# Fitting a nanobody to a helical face of BamD

The chemical problem at this site is how to cover an exposed aromatic ring while satisfying the polar groups around it. The target is the outer membrane protein assembly factor BamD from Nitrospirota, possibly just one domain of it, and the binder is a 124-residue nanobody. All structures and binding effects described here are computed, and none is measured.

Target sequence: MFSLCLFLLLFGCGNPEAKSKELYGTAQFEEQQRNFKHARQLYEQIVKEYPNTETAKQAETRLRELEGK

Starting nanobody: QVQLQESGGGLVQTGGSLRLSCKASGRAFSDLVMAWSRQAPGKQREFVASISGPSGSPYYSGSVKGRFTVSRDNAKETVYLQMNDLKPEDSAVYYCAAAKVPSGGDYYLPDVYWGRGTQVTVSS

Numbering runs sequentially along each chain and follows no antibody scheme. At the start, binder V33, A35, A99 and V112 surround target F29. CDR3 lays Y107 across target K21, Y24, E54, T55 and Q58, while CDR2 and the framework meet the stretch from target E30 to H38. Each candidate is made by mutating the incumbent, the best design so far, and is compared with it.

## The rim of the interface

The opening candidate is P110->Q, at a CDR3 proline that only grazes target G25, Q28, F29 and Q32. Its predicted grip is no tighter or looser than before. The glutamine finds no steady partner. Binder V33 and S52 gain contacts with target T26 and E22, respectively, while V101 loses target G25 and Y107 loses a hydrogen bond to target T55. These changes may cancel out, and the proline stays.

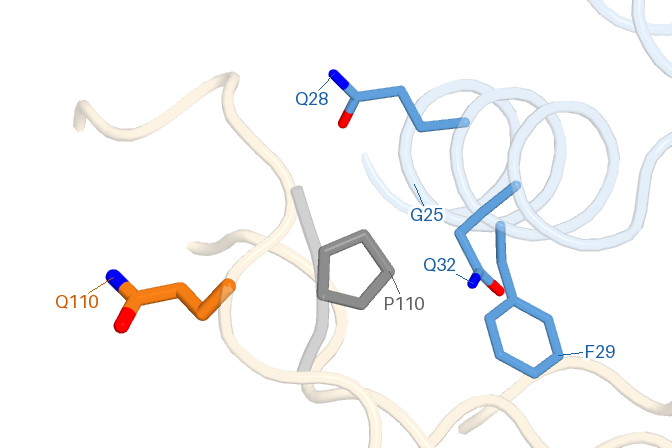
P110->Q beside target G25, Q28, F29 and Q32, with the old side chain gray, the new one orange and target residues blue. Throughout, dashed lines are the polar contacts of just the one model drawn; the text goes by what most predictions agree on, which may be fewer bonds.

Next is Y59->L + G105->Y. The CDR2 tyrosine rests on target N35 and H38, and the CDR3 glycine's backbone hydrogen-bonds to target K21. Carrying both, the binder is predicted to bind worse than the incumbent. No reliable pose emerges, so either the lost ring or the added bulk could be responsible.

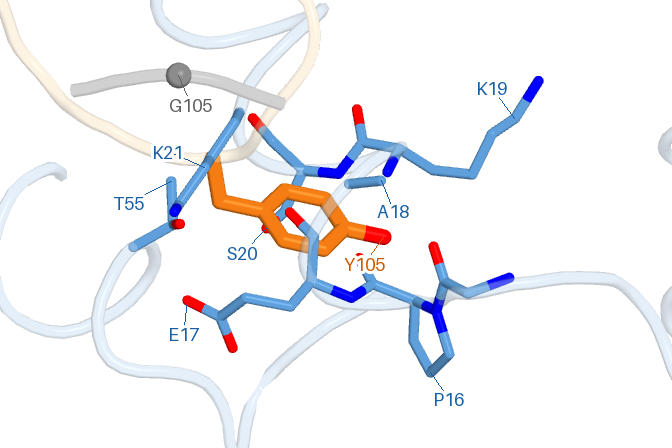
G105->Y laid onto the earlier pose, near target N15 through K21 and T55.

M34->F + Y108->E changes a CDR1 methionine that just brushes target F29 and a CDR3 tyrosine with no lasting target contact. Bearing these substitutions, the binder is predicted to bind more strongly, and it becomes the incumbent. Binder F34 still only brushes the ring and E108 lightly touches target Q28, but Y107 gains a backbone hydrogen bond to that glutamine. The benefit may come from how the loops sit, and neither mutation can take sole credit.

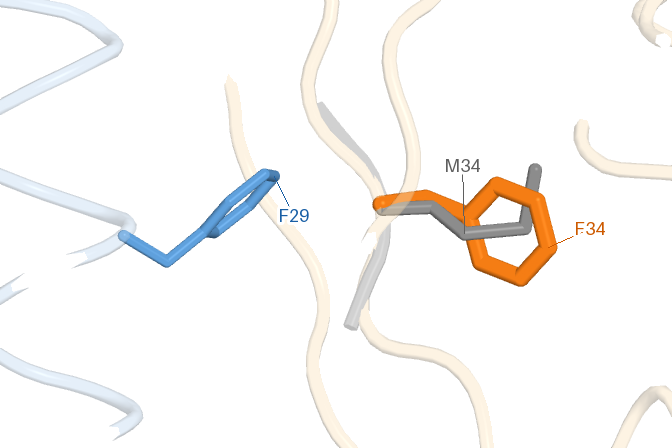
M34->F near target F29.

## CDR3 and its neighbors

In A97->L + G105->R, the alanine at the base of CDR3 has marginal contact with target F29 and Q33, and the glycine makes its backbone bond to target K21. The variant is predicted to bind less avidly than the incumbent. The leucine does reach target F29, but the arginine loses the bond and only skims target E54. Binder V101 also leaves target G25, and W114 leaves target Q33. The added bulk may unseat the loop.

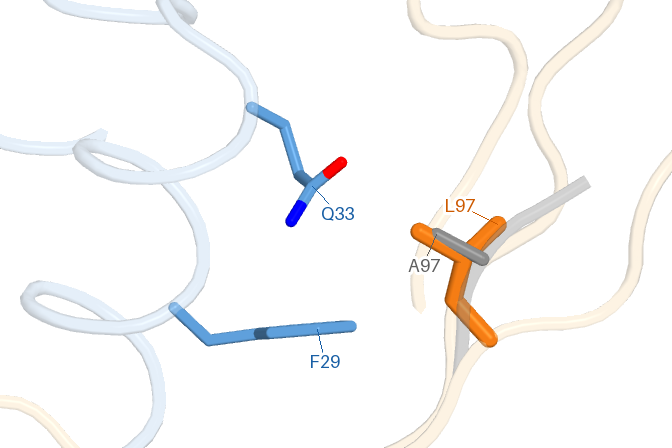
A97->L with target F29 and Q33.

Y59->A + Y107->I replaces the tyrosine on target N35 and H38 along with the one that spans target K21, Y24, T55 and Q58 and hydrogen-bonds to Q28 and T55. The result is expected to be a weaker binder than the incumbent. The alanine keeps only target H38. The isoleucine still meets target K21, Y24 and T55, but loses Q58 and the hydrogen bonds. Hydrophobic bulk seems an incomplete substitute for a ring with a hydroxyl, though both mutations may contribute.

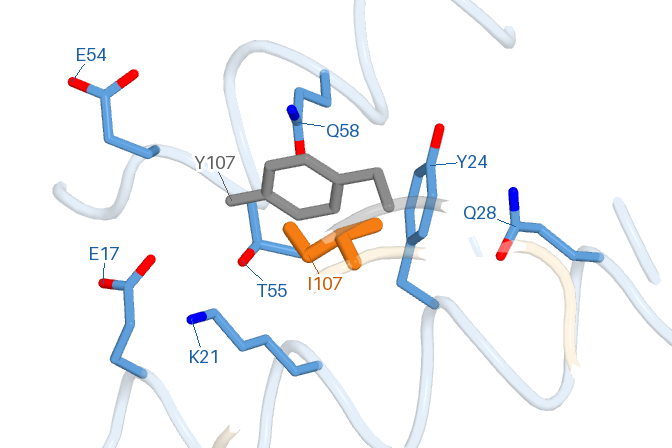
Y107->I among target K21, Y24, Q28, T55 and Q58.

A99->Y enlarges a CDR3 residue lying against target F29. The computed grip is about as tight as before. The tyrosine keeps F29, adds target G25 and T26, and hydrogen-bonds to T26, but the pose shifts. Binder Q44 gains hydrogen bonds around target Q33 to N35, while V33, F47 and S50 lose their contacts with target F29, N35 and E30, respectively. This looks like an even trade, and the alanine stays.

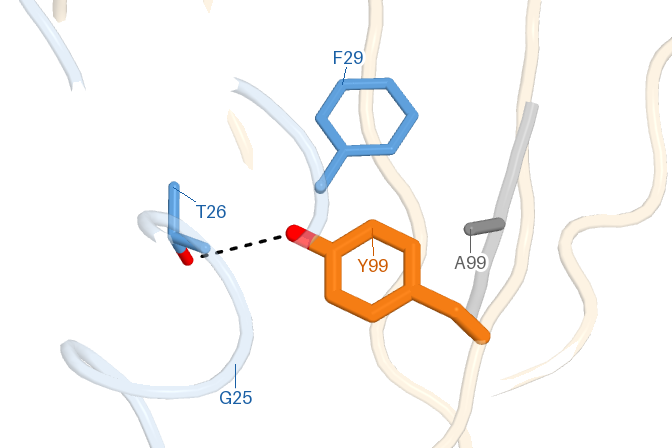
A99->Y with target G25, T26 and F29.

Y59->L now comes alone, replacing the CDR2 ring on target N35 and H38. Carrying it, the binder is predicted to bind far worse than the incumbent, and it has no dependable pose. A flat ring may suit the target's histidine and amide better than a branched chain does. Lost contact area cannot be the whole story, since the earlier candidate with alanine here still docked.

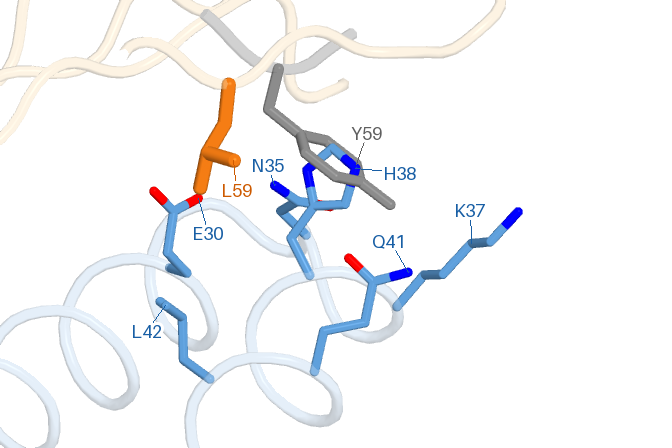
Y59->L near target E30, N35, K37 and H38.

## CDR1 and the surrounding loops

V33->K alters a CDR1 valine that sits against target F29. With this substitution the binder is expected to bind more strongly, and it takes over as incumbent. The lysine retains F29 and extends to target T26. Elsewhere, binder D106 forms a salt bridge with target K21, and L109 loses target Q32. Lysine's long hydrocarbon stem can cover a ring while its charge stays in water, which plausibly suits this partly polar patch.

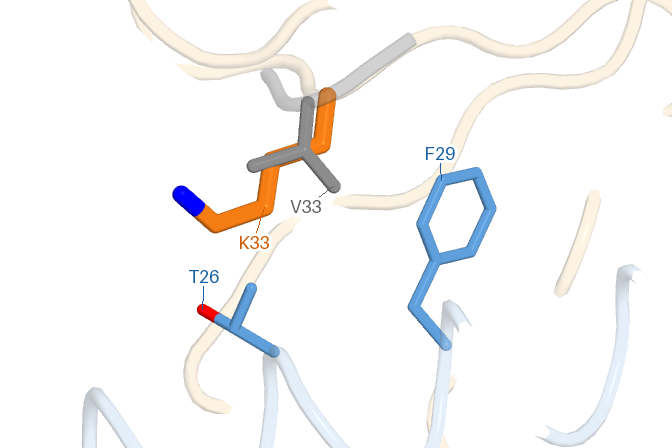
V33->K with target T26 and F29.

K33->M + F34->G replaces that lysine, on target T26 and F29, and the adjacent phenylalanine, which hardly touches F29. The variant is predicted to bind far less avidly than the incumbent, and its placement is uncertain. Position 34 usually faces a nanobody's core, so glycine could undermine CDR1, but the lost charge at position 33 may matter too.

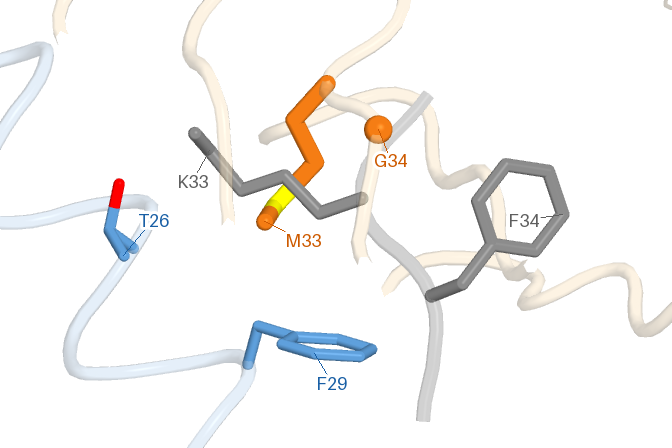
K33->M + F34->G near target T26 and F29.

F34->V changes only the residue that skims target F29. By prediction, this is probably no different a binder from the incumbent. Valine touches the ring just as faintly. Binder P102 picks up target E22 and P110 picks up target F29, while V112 loses target Q32. An aromatic side chain appears unnecessary here, though the incumbent keeps its phenylalanine.

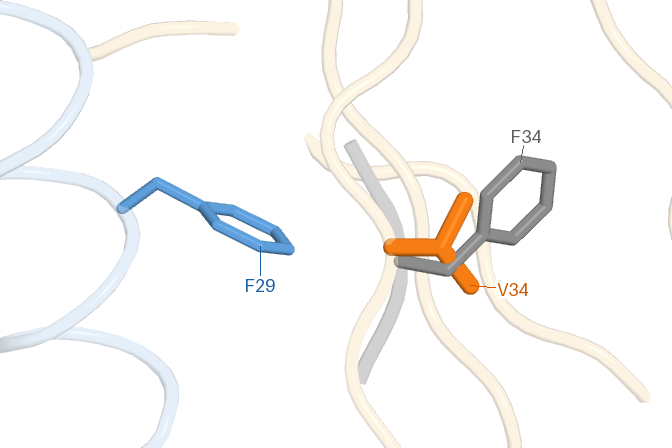
F34->V near target F29.

D106->W + V112->W replaces two CDR3 residues, the aspartate paired with target K21 and the valine on target F29 and Q32. The modelled grip is much looser than before. Binder W112 keeps the valine's partners, while W106 gives up the salt bridge and settles on target Y24, T55 and Q58. Binder Y107 loses target E54 and T55, which suggests that the new ring competes for its surface.

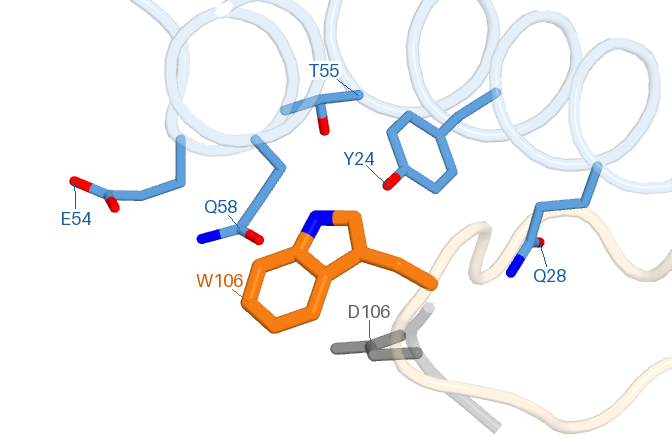
D106->W, with the old binder laid onto the new pose, near target Y24, T55 and Q58.

S50->R + Y59->H alters CDR2 at the serine hydrogen-bonded to target E30 and the tyrosine on target N35 and H38. Carrying the pair, the binder is predicted to bind far worse than the incumbent. No convincing complex forms. Arginine complements glutamate in charge, but it may be too long for a gap that serine already bridges. The histidine's share is unknown.

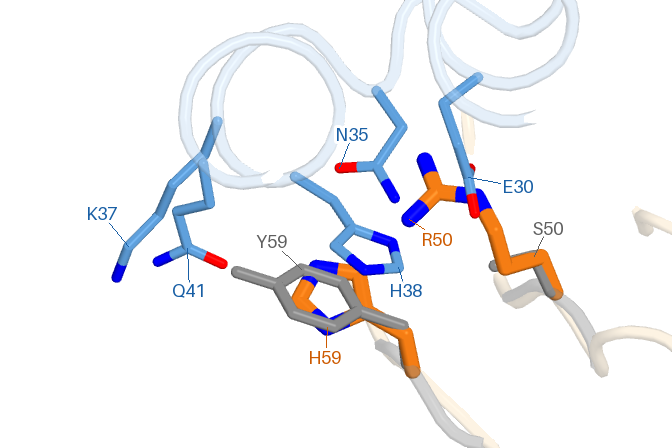
S50->R + Y59->H laid onto the earlier pose, near target E30, N35 and H38.

In A35->E + V101->T, the CDR1 alanine contacts target F29 and Q33, and the CDR3 valine lies on target G25 and T26. Bearing these substitutions, the binder is computed to bind far less strongly, with no trustworthy pose. A carboxylate in a tight spot near target F29 and E30 could be costly, as could a hydroxyl replacing one of valine's methyl groups.

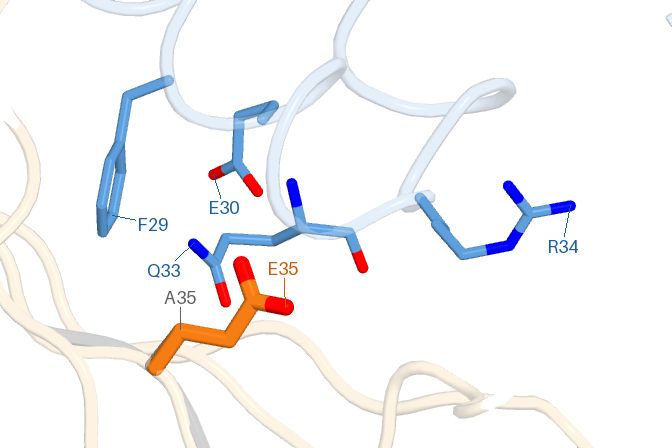
A35->E laid onto the earlier pose, near target F29, E30 and Q33.

F34->K + S52->T changes the residue grazing target F29 and a CDR2 serine with no stable target partner. The variant is predicted to bind more avidly than the incumbent and takes its place. The lysine remains peripheral, while the threonine nestles against target T26, E30 and H38. Binder P102 gains target E22, and W114 loses target Q33. Threonine's extra methyl may fill a small gap, although it is never tested apart from the lysine.

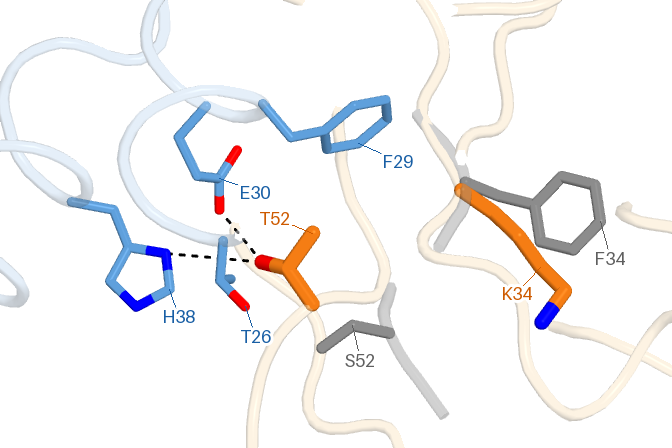
F34->K + S52->T with target T26, F29, E30 and H38.

## Along the target's central helix

V101->F + Y107->S replaces the valine on target E22, G25 and T26 and the tyrosine reaching from target K21 and Y24 to E54, T55 and Q58. The result is expected to be a much weaker binder than the incumbent. The phenylalanine keeps only G25, and the serine scarcely reaches the target. Binder K33 gains a hydrogen bond to target T26, but P102 loses target E22 and P110 loses its backbone bond to target Q32. CDR3 seems to lose support at both mutated sites.

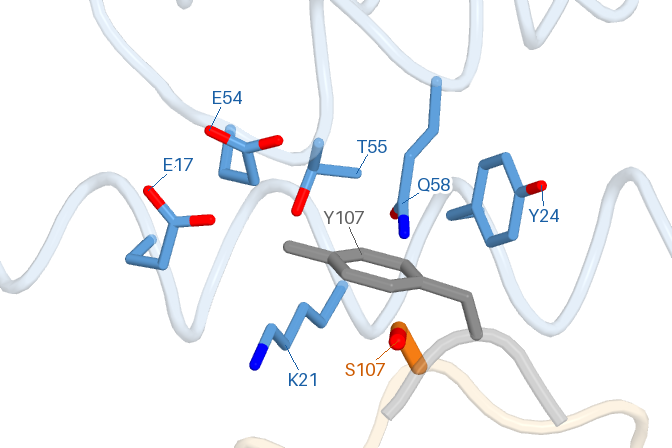
Y107->S among target K21, Y24, E54, T55 and Q58.

A99->K + V101->F pairs a change at the alanine on target F29 with one at the same valine on target E22, G25 and T26. The predicted grip is much looser than before. The lysine keeps F29 and hydrogen-bonds to target Q32, while the phenylalanine holds only E22. Binder G105 regains its bond to target K21, but P102 and P110 lose contacts, again suggesting a displaced loop.

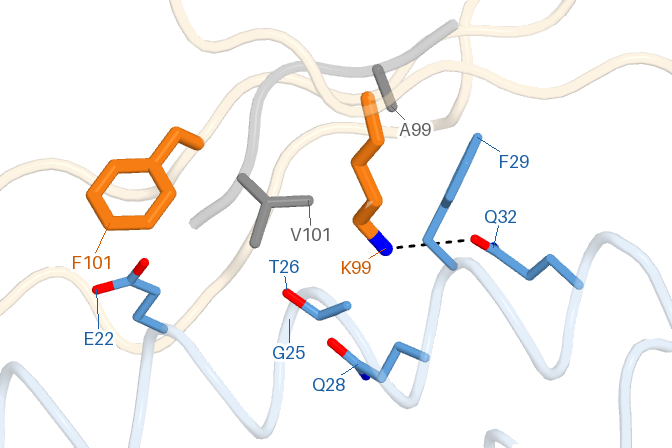
A99->K + V101->F along target E22, G25, T26, F29 and Q32.

V101->F by itself isolates the valine over target E22, G25 and T26. Carrying it, the binder is expected to bind far worse than the incumbent. The ring touches only G25. Binder P110 gains packing on target Q32, but V112 loses it and P102 leaves target E22. A glycine leaves a shallow hollow on a helix, which valine seems to fit and phenylalanine to overfill. This mutation could account for much of the loss in the two preceding candidates.

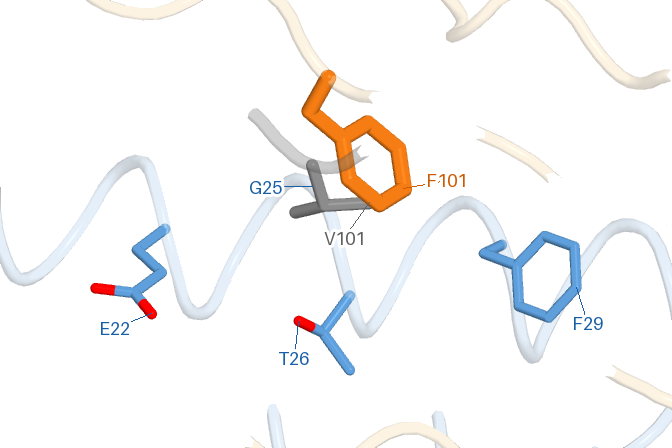
V101->F with target E22, G25, T26 and F29.

K34->W + A35->H enlarges the CDR1 lysine at the edge of target F29 and the alanine against target F29 and Q33. Bearing both, the binder is modelled to bind far less strongly. The histidine keeps the alanine's partners, and the tryptophan stays marginal. Binder R45, L109 and P110 gain contacts at target Q32 or Q33, but K33 loses target T26, F47 loses target Q33 and P102 loses target E22. The larger side chains may disturb the fit around the target's ring.

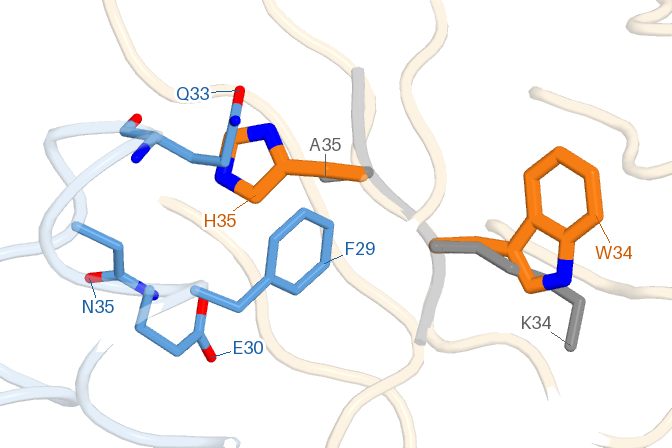
K34->W + A35->H near target F29, E30, Q33 and N35.

A35->Y + Y59->D replaces that alanine on target F29 and Q33 and the tyrosine that now rests on target H38. The variant is expected to bind far less avidly than the incumbent, and no credible pose is found. Crowding at position 35 and the missing ring at position 59 would both fit earlier results, but cannot be separated here.

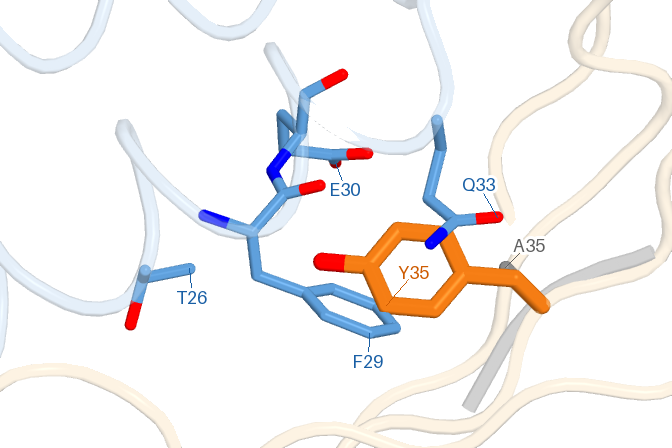
A35->Y laid onto the earlier pose, near target T26, F29, E30 and Q33.

## The interface as a whole

The best design is the one produced by F34->K + S52->T. Relative to the start it carries V33->K + M34->K + S52->T + Y108->E, has a confidently modelled interface, and is predicted to bind far better.

Final nanobody: QVQLQESGGGLVQTGGSLRLSCKASGRAFSDLKKAWSRQAPGKQREFVASITGPSGSPYYSGSVKGRFTVSRDNAKETVYLQMNDLKPEDSAVYYCAAAKVPSGGDYELPDVYWGRGTQVTVSS

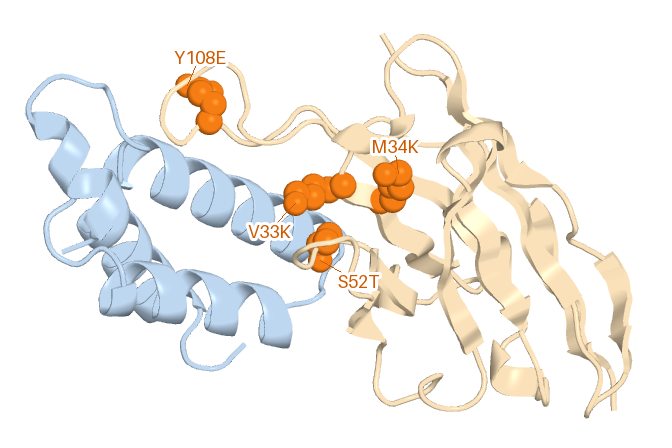
The whole final complex, with the target pale blue, the binder pale orange and side chains that differ from the start as orange spheres.

Around target F29, the predictions favor compact binder residues, A35, A99 and V112, with the long stem of K33 extending to target T26. Position 99 can accept tyrosine, but without a predicted gain. Position 34 takes varied side chains and contributes little direct contact.

Toward the other end of the site, they favor valine at binder position 101 over target G25, aspartate at 106 opposite target K21, and tyrosine at 107 for both packing and hydrogen bonding. In CDR2, they favor small hydroxyl-bearing residues at 50 and 52 near target E30, and tyrosine at 59 against target H38. Framework Q44, R45 and F47 hold target Q32 to N35, though they are never varied.

The clearest mutations to avoid are V101->F and Y59->L, each of which sharply weakens predicted binding alone. Larger residues at binder positions 35 and 105, arginine at 50, tryptophan at 106 and 112, and replacements for Y107 also look unfavorable, with the caveat that they appear only in paired mutations.